User: A tyrosine in one of the target's loops lies against two helices of the starting design, a 64-residue minibinder. The target is a GNAT acetyltransferase domain-containing protein from Bacillales.

Target sequence: MKEIHGKKVMLKEATEKDIHETKVTKAEYHREWSDEGILPEVPSALIIEADQQLIGYVGAYWIDKNTNWLETGIVIYDSDYWNGGYGSEAYKLWIDYLFEATTLHRVGMSTWSGNDRMIKVAQKLGMKEEARIRRAREVDNRYYDAVKMGILREEWDGGS

Starting binder: MNPIELVEFARLRYRFLQSIKELSKDEFEEKLEEFIEELREYGIEVDEDKLRRDLRDVWRYQFR

The two are predicted to dock like this:
């Protein structure tokens, strides 16, 4: 898998070469960092790089592989990059890649009603709210809703 | 940070993030300090106060 380049960010895999230089055994690597992918040659996660720093990752996981129900996600660990469109760009590149690399008819995601930043990113990319589970998330002694969002392939292709 | 340190940082952070699901606040803080100490043992230099603040917010928003 090659690098995926955007304007501000790049998505990439960790290389086996770097692992060998750290003297981590192949077995340890497989236990801690191994990626079997969501499909052959389709990774389940990519690292987000911006300004020569690893600022987060994008990911995907099957809710139910037999029915083609995939959810995606993004984590930015560096608060310097929570604003400015880095997350939106990385997530767009990831969804573009997933639709290009697979025959999936949709991708989804899960978040919660207090995570305004994530909800706005998903909405900006054209995702729609598909489910809301009342008071399923306790955060700081308050109950919030669990929220599921998603987008169909025809919406992604037609809405770009 | 050089390429080797970047990979080790990413690996250690990934392991940390897998270890903090469904923790209490006290358990999370303990794991966070263990992670910071592990970075020091690997010789990975970071702004530790910023990393703590950022990871507390990540845990609060994405792992609770």
């Amino acid at each position: 898998m090659k690098e995926i380049h955007g304007k501000k960010v790049m998505l990439k895999e960790a290389t086996e070469k770097d692992i060998h230089e750290t003297k981590v055994t192949k077995a340890e690597y497989h236990r801690e960092w191994s990626d079997e992918g969501i499909l052959p040659e389709v990774p389940s996660a990519l690292i987000i790089e911006a300004d020569q720093q690893l600022i987060g990752y994008v990911g995907a996981y099957w809710i139910d592989k037999n029915t083609n129900w995939l959810e995606t996600g993004i984590v930015i660990y560096d608060s310097d990059y929570w604003n400015g469109g880095y997350g939106s760009e990385a997530y767009k590149l990831w969804i573009d890649y997933l639709f290009e690399a697979t025959t999936l008819h949709r991708v989804g995601m899960s978040t919660w009603s207090g995570n305004d930043r994530m909800i706005k990113v998903a909405q900006k990319l054209g995702m729609k709210e598909e489910a809301r589970i009342r008071r399923a998330r306790e955060v700081d002694n308050r109950y919030y809703d669990a929220v599921k969002m998603g987008i169909l392939r025809e919406e992604w292709d037609g809405g770009s | 940070m050089n390429p080797i340190e970047l990979v080790e940082f990413a690996r250690l952070r990934y392991r940390f993030l897998q270890s903090i699901k469904e923790l209490s606040k006290d358990e999370f803080e303990e794991k966070l300090e263990e992670f910071i100490e592990e970075l020091r043992e690997y010789g990975i230099e970071v702004d530790e106060d910023k990393l703590r603040r950022d990871l507390r917010d990540v845990w609060r928003y994405q792992f609770r």

How does the binder sit?

Model: All structures and binding outcomes here come from computer prediction, not measurement. That tyrosine, target Y77, meets binder helices 1 and 3. Helix 1 also reaches target E32, W33 and L54, while helix 3 runs past W82, W112 and D140. Each variant is compared with the parent sequence, the best design up to that point.

User: What does P3->S do in binder helix 1?

Model: It is predicted to be tolerated, ranking about level with the parent sequence, which stays. The proline has no lasting target contact to lose, though the serine variant's placement is too uncertain to interpret.

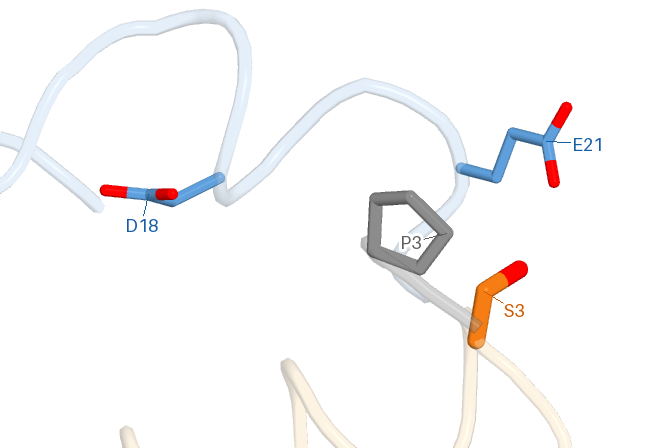
P3->S near target D18 and E21, with the old side chain gray, the new one orange and target residues blue. Here and below, any dashes link polar atoms that lie close in one sampled model; the discussion ignores those that don't recur across predictions.

User: What about V7->Q + R13->Q, both in helix 1?

Model: This variant is a better predicted binder and becomes the parent sequence. Binder V7 lies against target D18, whereas Q7 grazes the stretch from K12 to E16. Binder Q13 keeps the arginine's contact with target Y77 and adds L54 and Y57. The binder repositions, giving up its salt bridges to target E32 while binder L6 and F9 find new contacts. Neither replacement can take the credit alone.

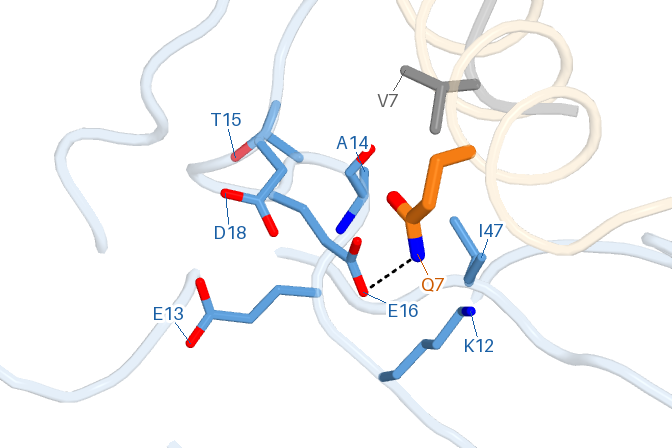
V7->Q with target K12 to E16, D18 and I47.

User: And R15->F in helix 1 + K50->R + R60->N in helix 3?

Model: The combination is predicted to be severely damaging, leaving no reliable placement. In the parent sequence, binder R15 has no stable contact, but K50 forms salt bridges with target D78 and D80, and R60 with D140. Asparagine cannot supply that charge pairing, which is one possible cause.

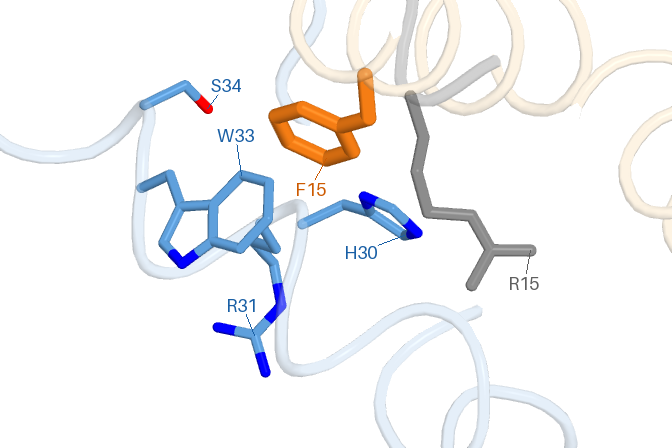
R15->F with target H30, R31, W33 and S34.

User: How does F9->S + Y14->T fare in helix 1?

Model: It is a much poorer predicted binder, and its position on the target is unresolved. Binder F9 normally rests against target L54 and Y77, while binder Y14 contacts target A45 and hydrogen-bonds through its backbone to Y57. Small polar side chains probably cannot cover the surface these rings do.

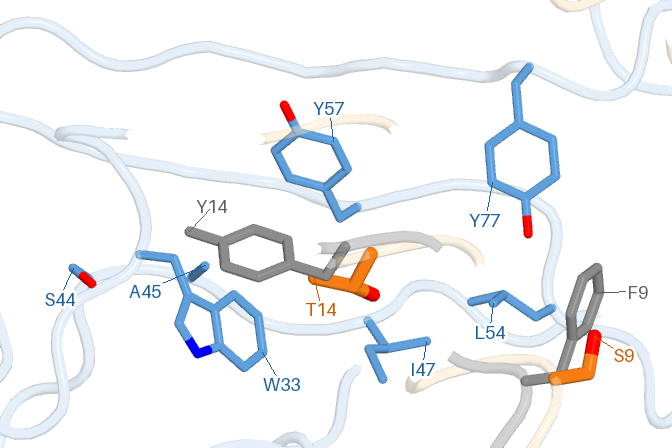
F9->S + Y14->T with target W33, A45, I47, L54, Y57 and Y77.

User: What happens with A10->G in the same helix?

Model: This replacement is predicted to be highly damaging, with no dependable bound arrangement. Binder A10 nestles against target I47 and L54, and its backbone hydrogen-bonds to Y57. Glycine removes the methyl group and tends to loosen helices, either of which could matter in this parent sequence.

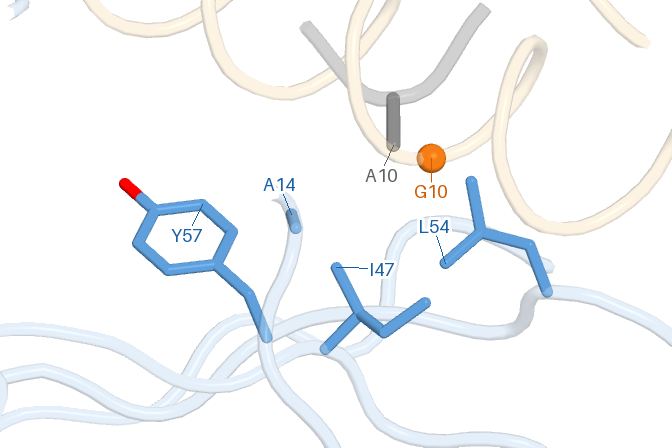
A10->G with target A14, I47, L54 and Y57.

User: And E41->Y in helix 2 + L55->Y in helix 3?

Model: Together they give a far poorer predicted binder that cannot be placed with confidence. Binder E41 only skims target K23, while L55 sits against target Y77. A larger ring might crowd that spot, but the two effects cannot be separated.

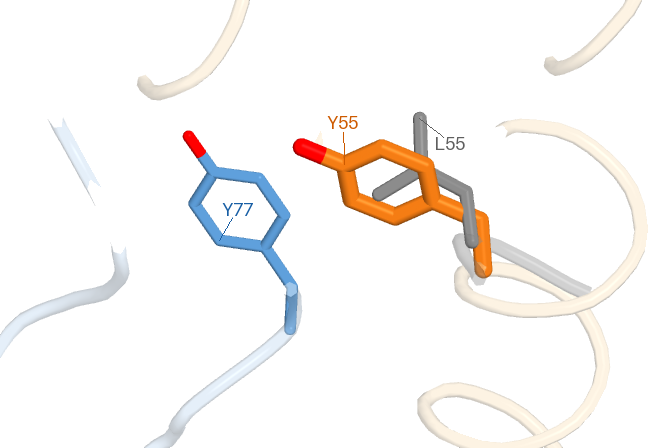
L55->Y beside target Y77.

User: What does P3->E do?

Model: It is predicted to be advantageous and is carried into the parent sequence. Where proline has no lasting contact, binder E3 forms a salt bridge with target K12, despite the like charge of target E49 nearby. Binder D54 also gains contact with target S79. The new charge pair plausibly explains why glutamate helps where serine makes little difference.

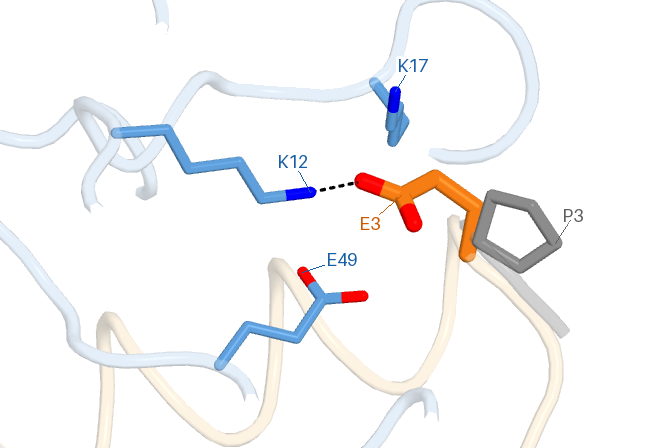
P3->E with target K12, K17 and E49.

User: What about Y61->D, near the end of helix 3?

Model: The variant is a much poorer predicted binder. Binder Y61 lies against target W112 and V139, whereas D61 keeps only the backbone hydrogen bond to W112. Losing the ring's contacts probably outweighs the new ones that binder Q62 and F63 make with target I74 and V75.

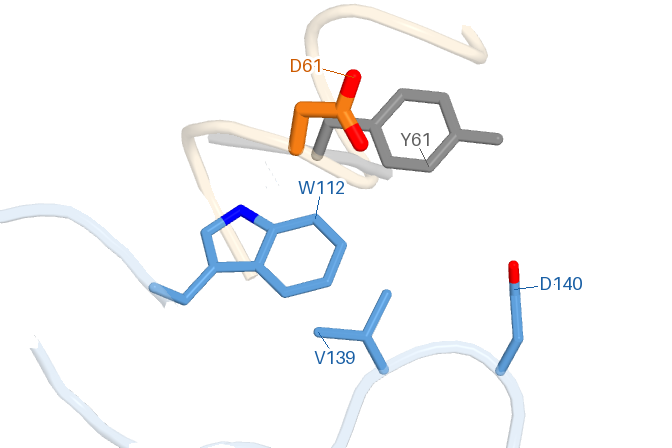
Y61->D with target W112, V139 and D140.

User: And L6->K + A10->G + Y61->D together?

Model: This set is predicted to be advantageous and becomes the parent sequence, although A10->G and Y61->D are each very damaging alone in earlier backgrounds. Binder K6 trades the leucine's contacts with target E49 and Q53 for a faint touch on Q52 and L54. Binder G10 leaves target I47, L54 and Y57, and its backbone hydrogen-bonds to Y77. Binder D61 rests against target W112, with backbone hydrogen bonds to W112 and R137.

The binder settles differently, and its Q7 hydrogen-bonds to target K12 as the E3 salt bridge disappears. The new arrangement may be what accommodates the smaller residues, but no variant isolates L6->K.

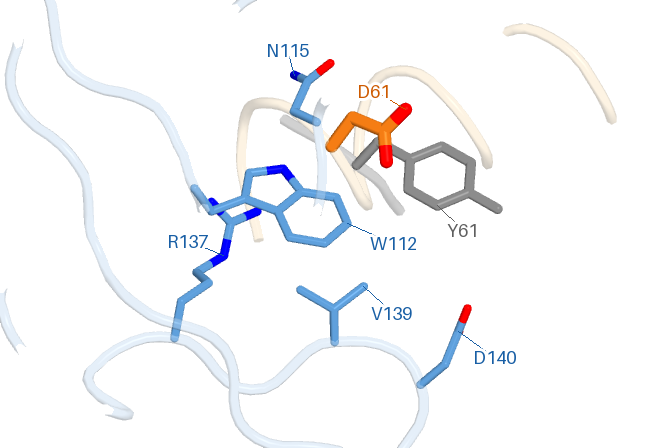
Y61->D with target W112, N115, R137, V139 and D140.

User: How does D26->E in helix 2 + Q62->L in helix 3 compare?

Model: It is a poorer predicted binder. Binder position 26 has no regular contact either way. Binder Q62 hydrogen-bonds to the backbone of target I74 and lies against V75, but leucine cannot make that bond and only brushes Y57 and V75. Binder D61 also swaps its close fit and backbone bond with target W112 for a different hydrogen bond there.

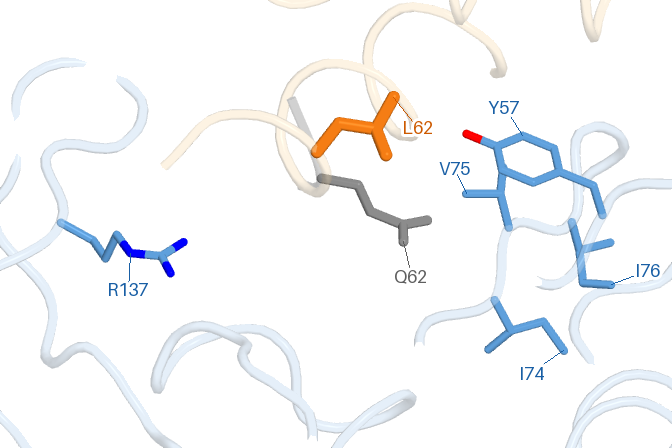
Q62->L with target Y57, I74, V75, I76 and R137.

User: What about Q13->K in helix 1?

Model: Lysine here is predicted to be strongly damaging. Both side chains lie against target Y77, so the contacts do not explain it. A positive charge may be unwelcome, which would fit the earlier gain when binder R13 is replaced, though that involves a second change.

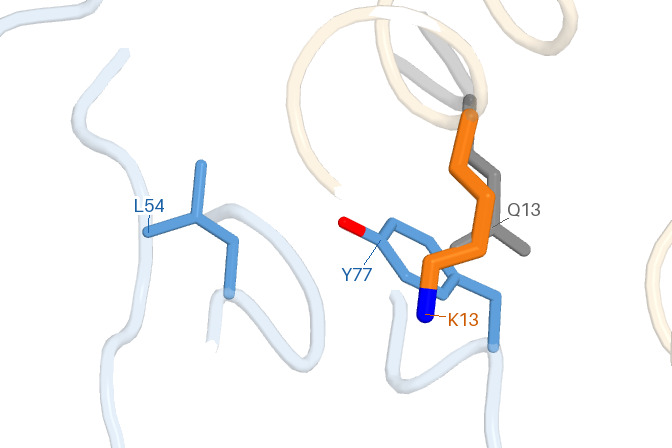
Q13->K with target L54 and Y77.

User: And I4->E in helix 1 + D57->Q + Q62->L in helix 3?

Model: These are predicted to be damaging, despite new contacts around target A27, Y29 and H30. Binder position 4 stays clear of the target, and binder Q57 keeps the aspartate's contact with target W82. Binder L62 retains target V75 but loses the bond to I74, and binder D61 again loses its fit against target W112. Both variants with Q62->L share these losses, which casts suspicion on that replacement without isolating it.

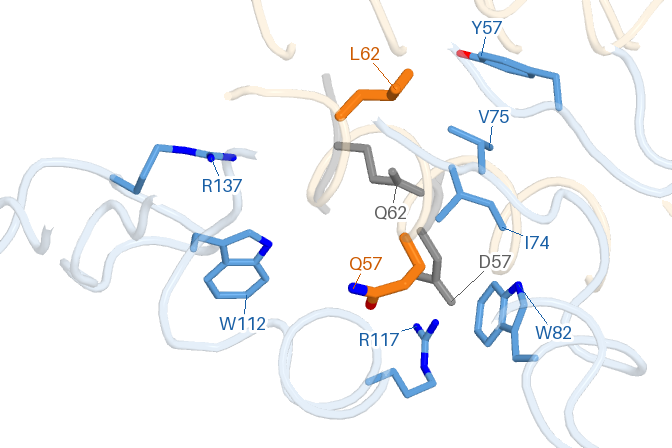
D57->Q + Q62->L with target Y57, I74, V75, W82 and W112.

User: What comes of L55->D + R60->H in helix 3?

Model: The result is a far poorer predicted binder. Binder D55 loses the leucine's light touch on target Y77. Binder H60 keeps the contact with target V139 and the backbone bond to R137, but the salt bridge to D140 becomes a hydrogen bond. Histidine's shorter, mostly neutral side chain may suit that acidic partner less well, though D55 could contribute too.

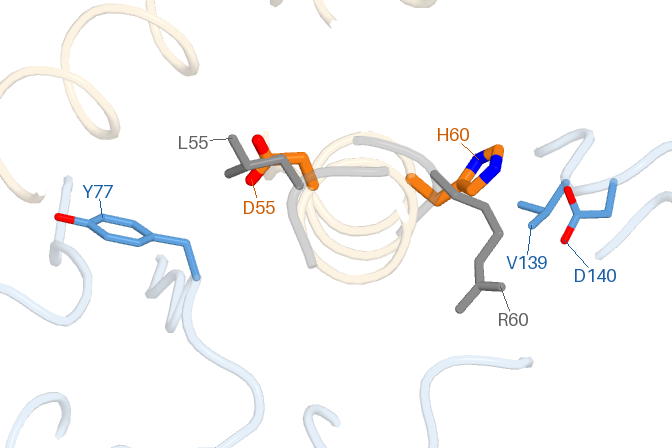
L55->D + R60->H with target Y77, V139 and D140.

User: What does R11->P do in helix 1?

Model: It is predicted to be very damaging. Binder R11 hydrogen-bonds to the backbone of target E13 and A14, forms a salt bridge with E16, and lies along I47 and L54. Proline merely grazes target Y29 and L54. The binder moves, and its Q7 and G10 lose their bonds to target K12 and Y77. Proline probably strains the helix as well as removing an anchor.

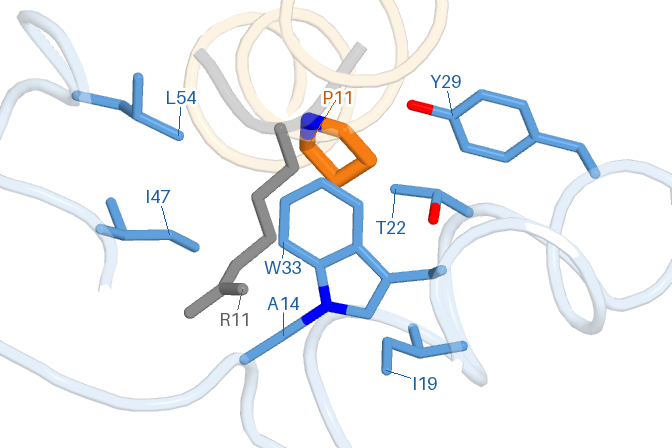
R11->P with target A14, Y29, W33, I47 and L54.

User: And E3->D + L55->H?

Model: This pair makes a much poorer predicted binder, with no trustworthy placement. In the parent sequence, binder E3 and L55 only skim target Q52 and Y77 respectively, so their contacts explain little. Every variant replacing L55 fares badly, hinting at a structural role, but each carries another change.

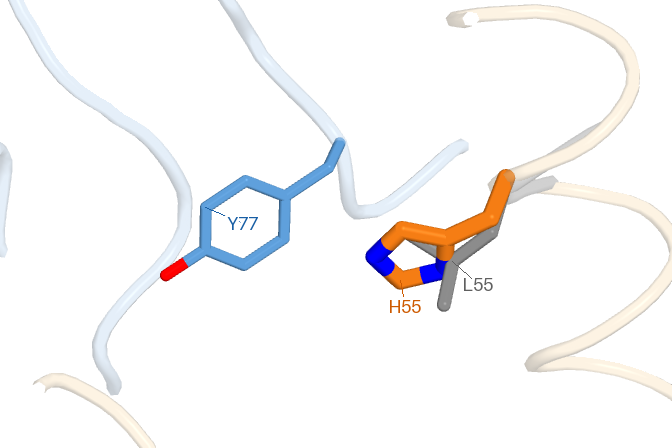
L55->H beside target Y77.

User: How about D61->G in helix 3?

Model: Glycine is predicted to be severely damaging here. It keeps the backbone bond to target W112 but loses the close contact with that ring and the bond to R137. Binder R11 and Q62 also lose their bonds to target E13 and I74. As with Y61->D alone, the backbone bond seems insufficient without a residue fitting against target W112.

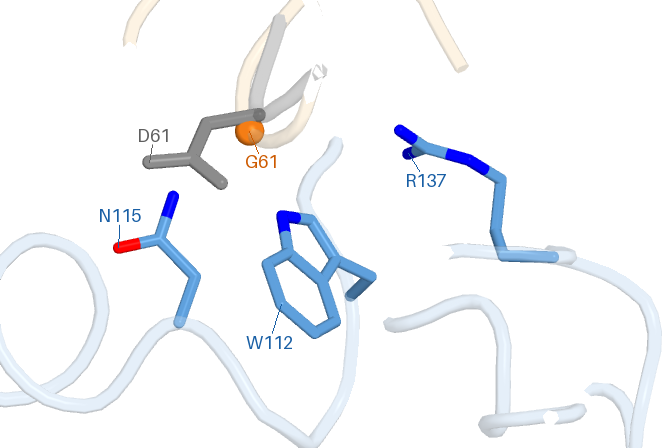
D61->G with target W112, N115 and R137.

User: What about K6->S + G10->W in helix 1?

Model: That variant is a far poorer predicted binder. Binder position 6 remains marginal, just touching target L54. Binder W10 contacts target W33, I47, L54 and Y77 and hydrogen-bonds to the backbone of G56, in place of the glycine's bond to Y77. However, the binder is displaced, and its Q7 and R11 lose their bonds to target K12 and E13. The bulky ring may push the helix off its seat, though its effect is not isolated.

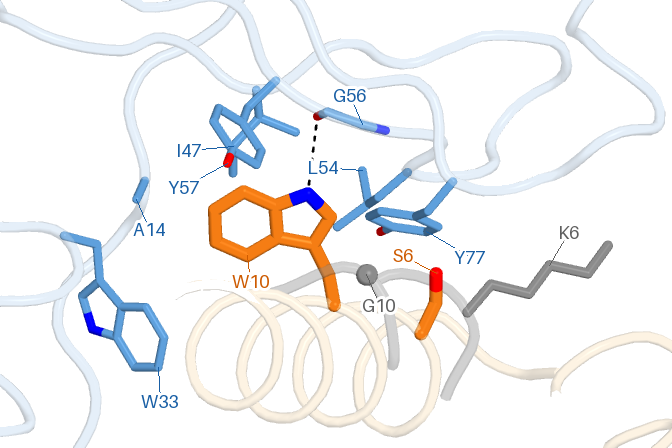
K6->S + G10->W with target A14, W33, I47, L54, G56, Y57 and Y77.

User: Which design is best overall?

Model: The one carrying P3->E + L6->K + V7->Q + A10->G + R13->Q + Y61->D. It is a far better predicted binder than the start, and its interface is modelled with confidence.

Final binder: MNEIEKQEFGRLQYRFLQSIKELSKDEFEEKLEEFIEELREYGIEVDEDKLRRDLRDVWRDQFR

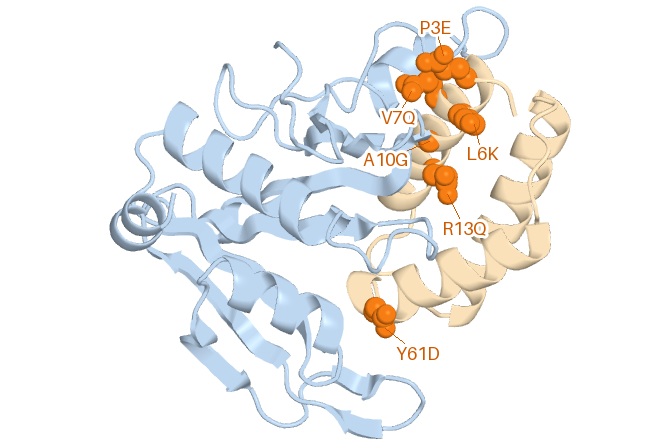
The final complex, with the target pale blue, the binder pale orange and side chains that differ from the start as orange spheres.

User: So what does this target want from a binder?

Model: In binder helix 1, the predictions favor arginine at 11, reaching target E13, A14 and E16, and a small residue at 10. They also favor neutral glutamine at 13 beside target Y77 and, less certainly, glutamine at 7 for target K12 and an aromatic ring at 14 against target W33, A45, I47 and Y57.

In binder helix 3, the favored design has positive side chains at 50 and 60 for target D78 and D140, a residue at 61 that fits against target W112, and a hydrogen-bonding side chain at 62 for the backbone of target I74. The evidence for 50, 60 and 62 comes only from combined replacements.

The predictions argue against proline at binder position 11, lysine at 13 and glycine at 61, and more tentatively against bulk at 10, leucine at 62 or replacing L55. They favor G10 and D61 only together with K6, so each replacement needs judging in the sequence around it.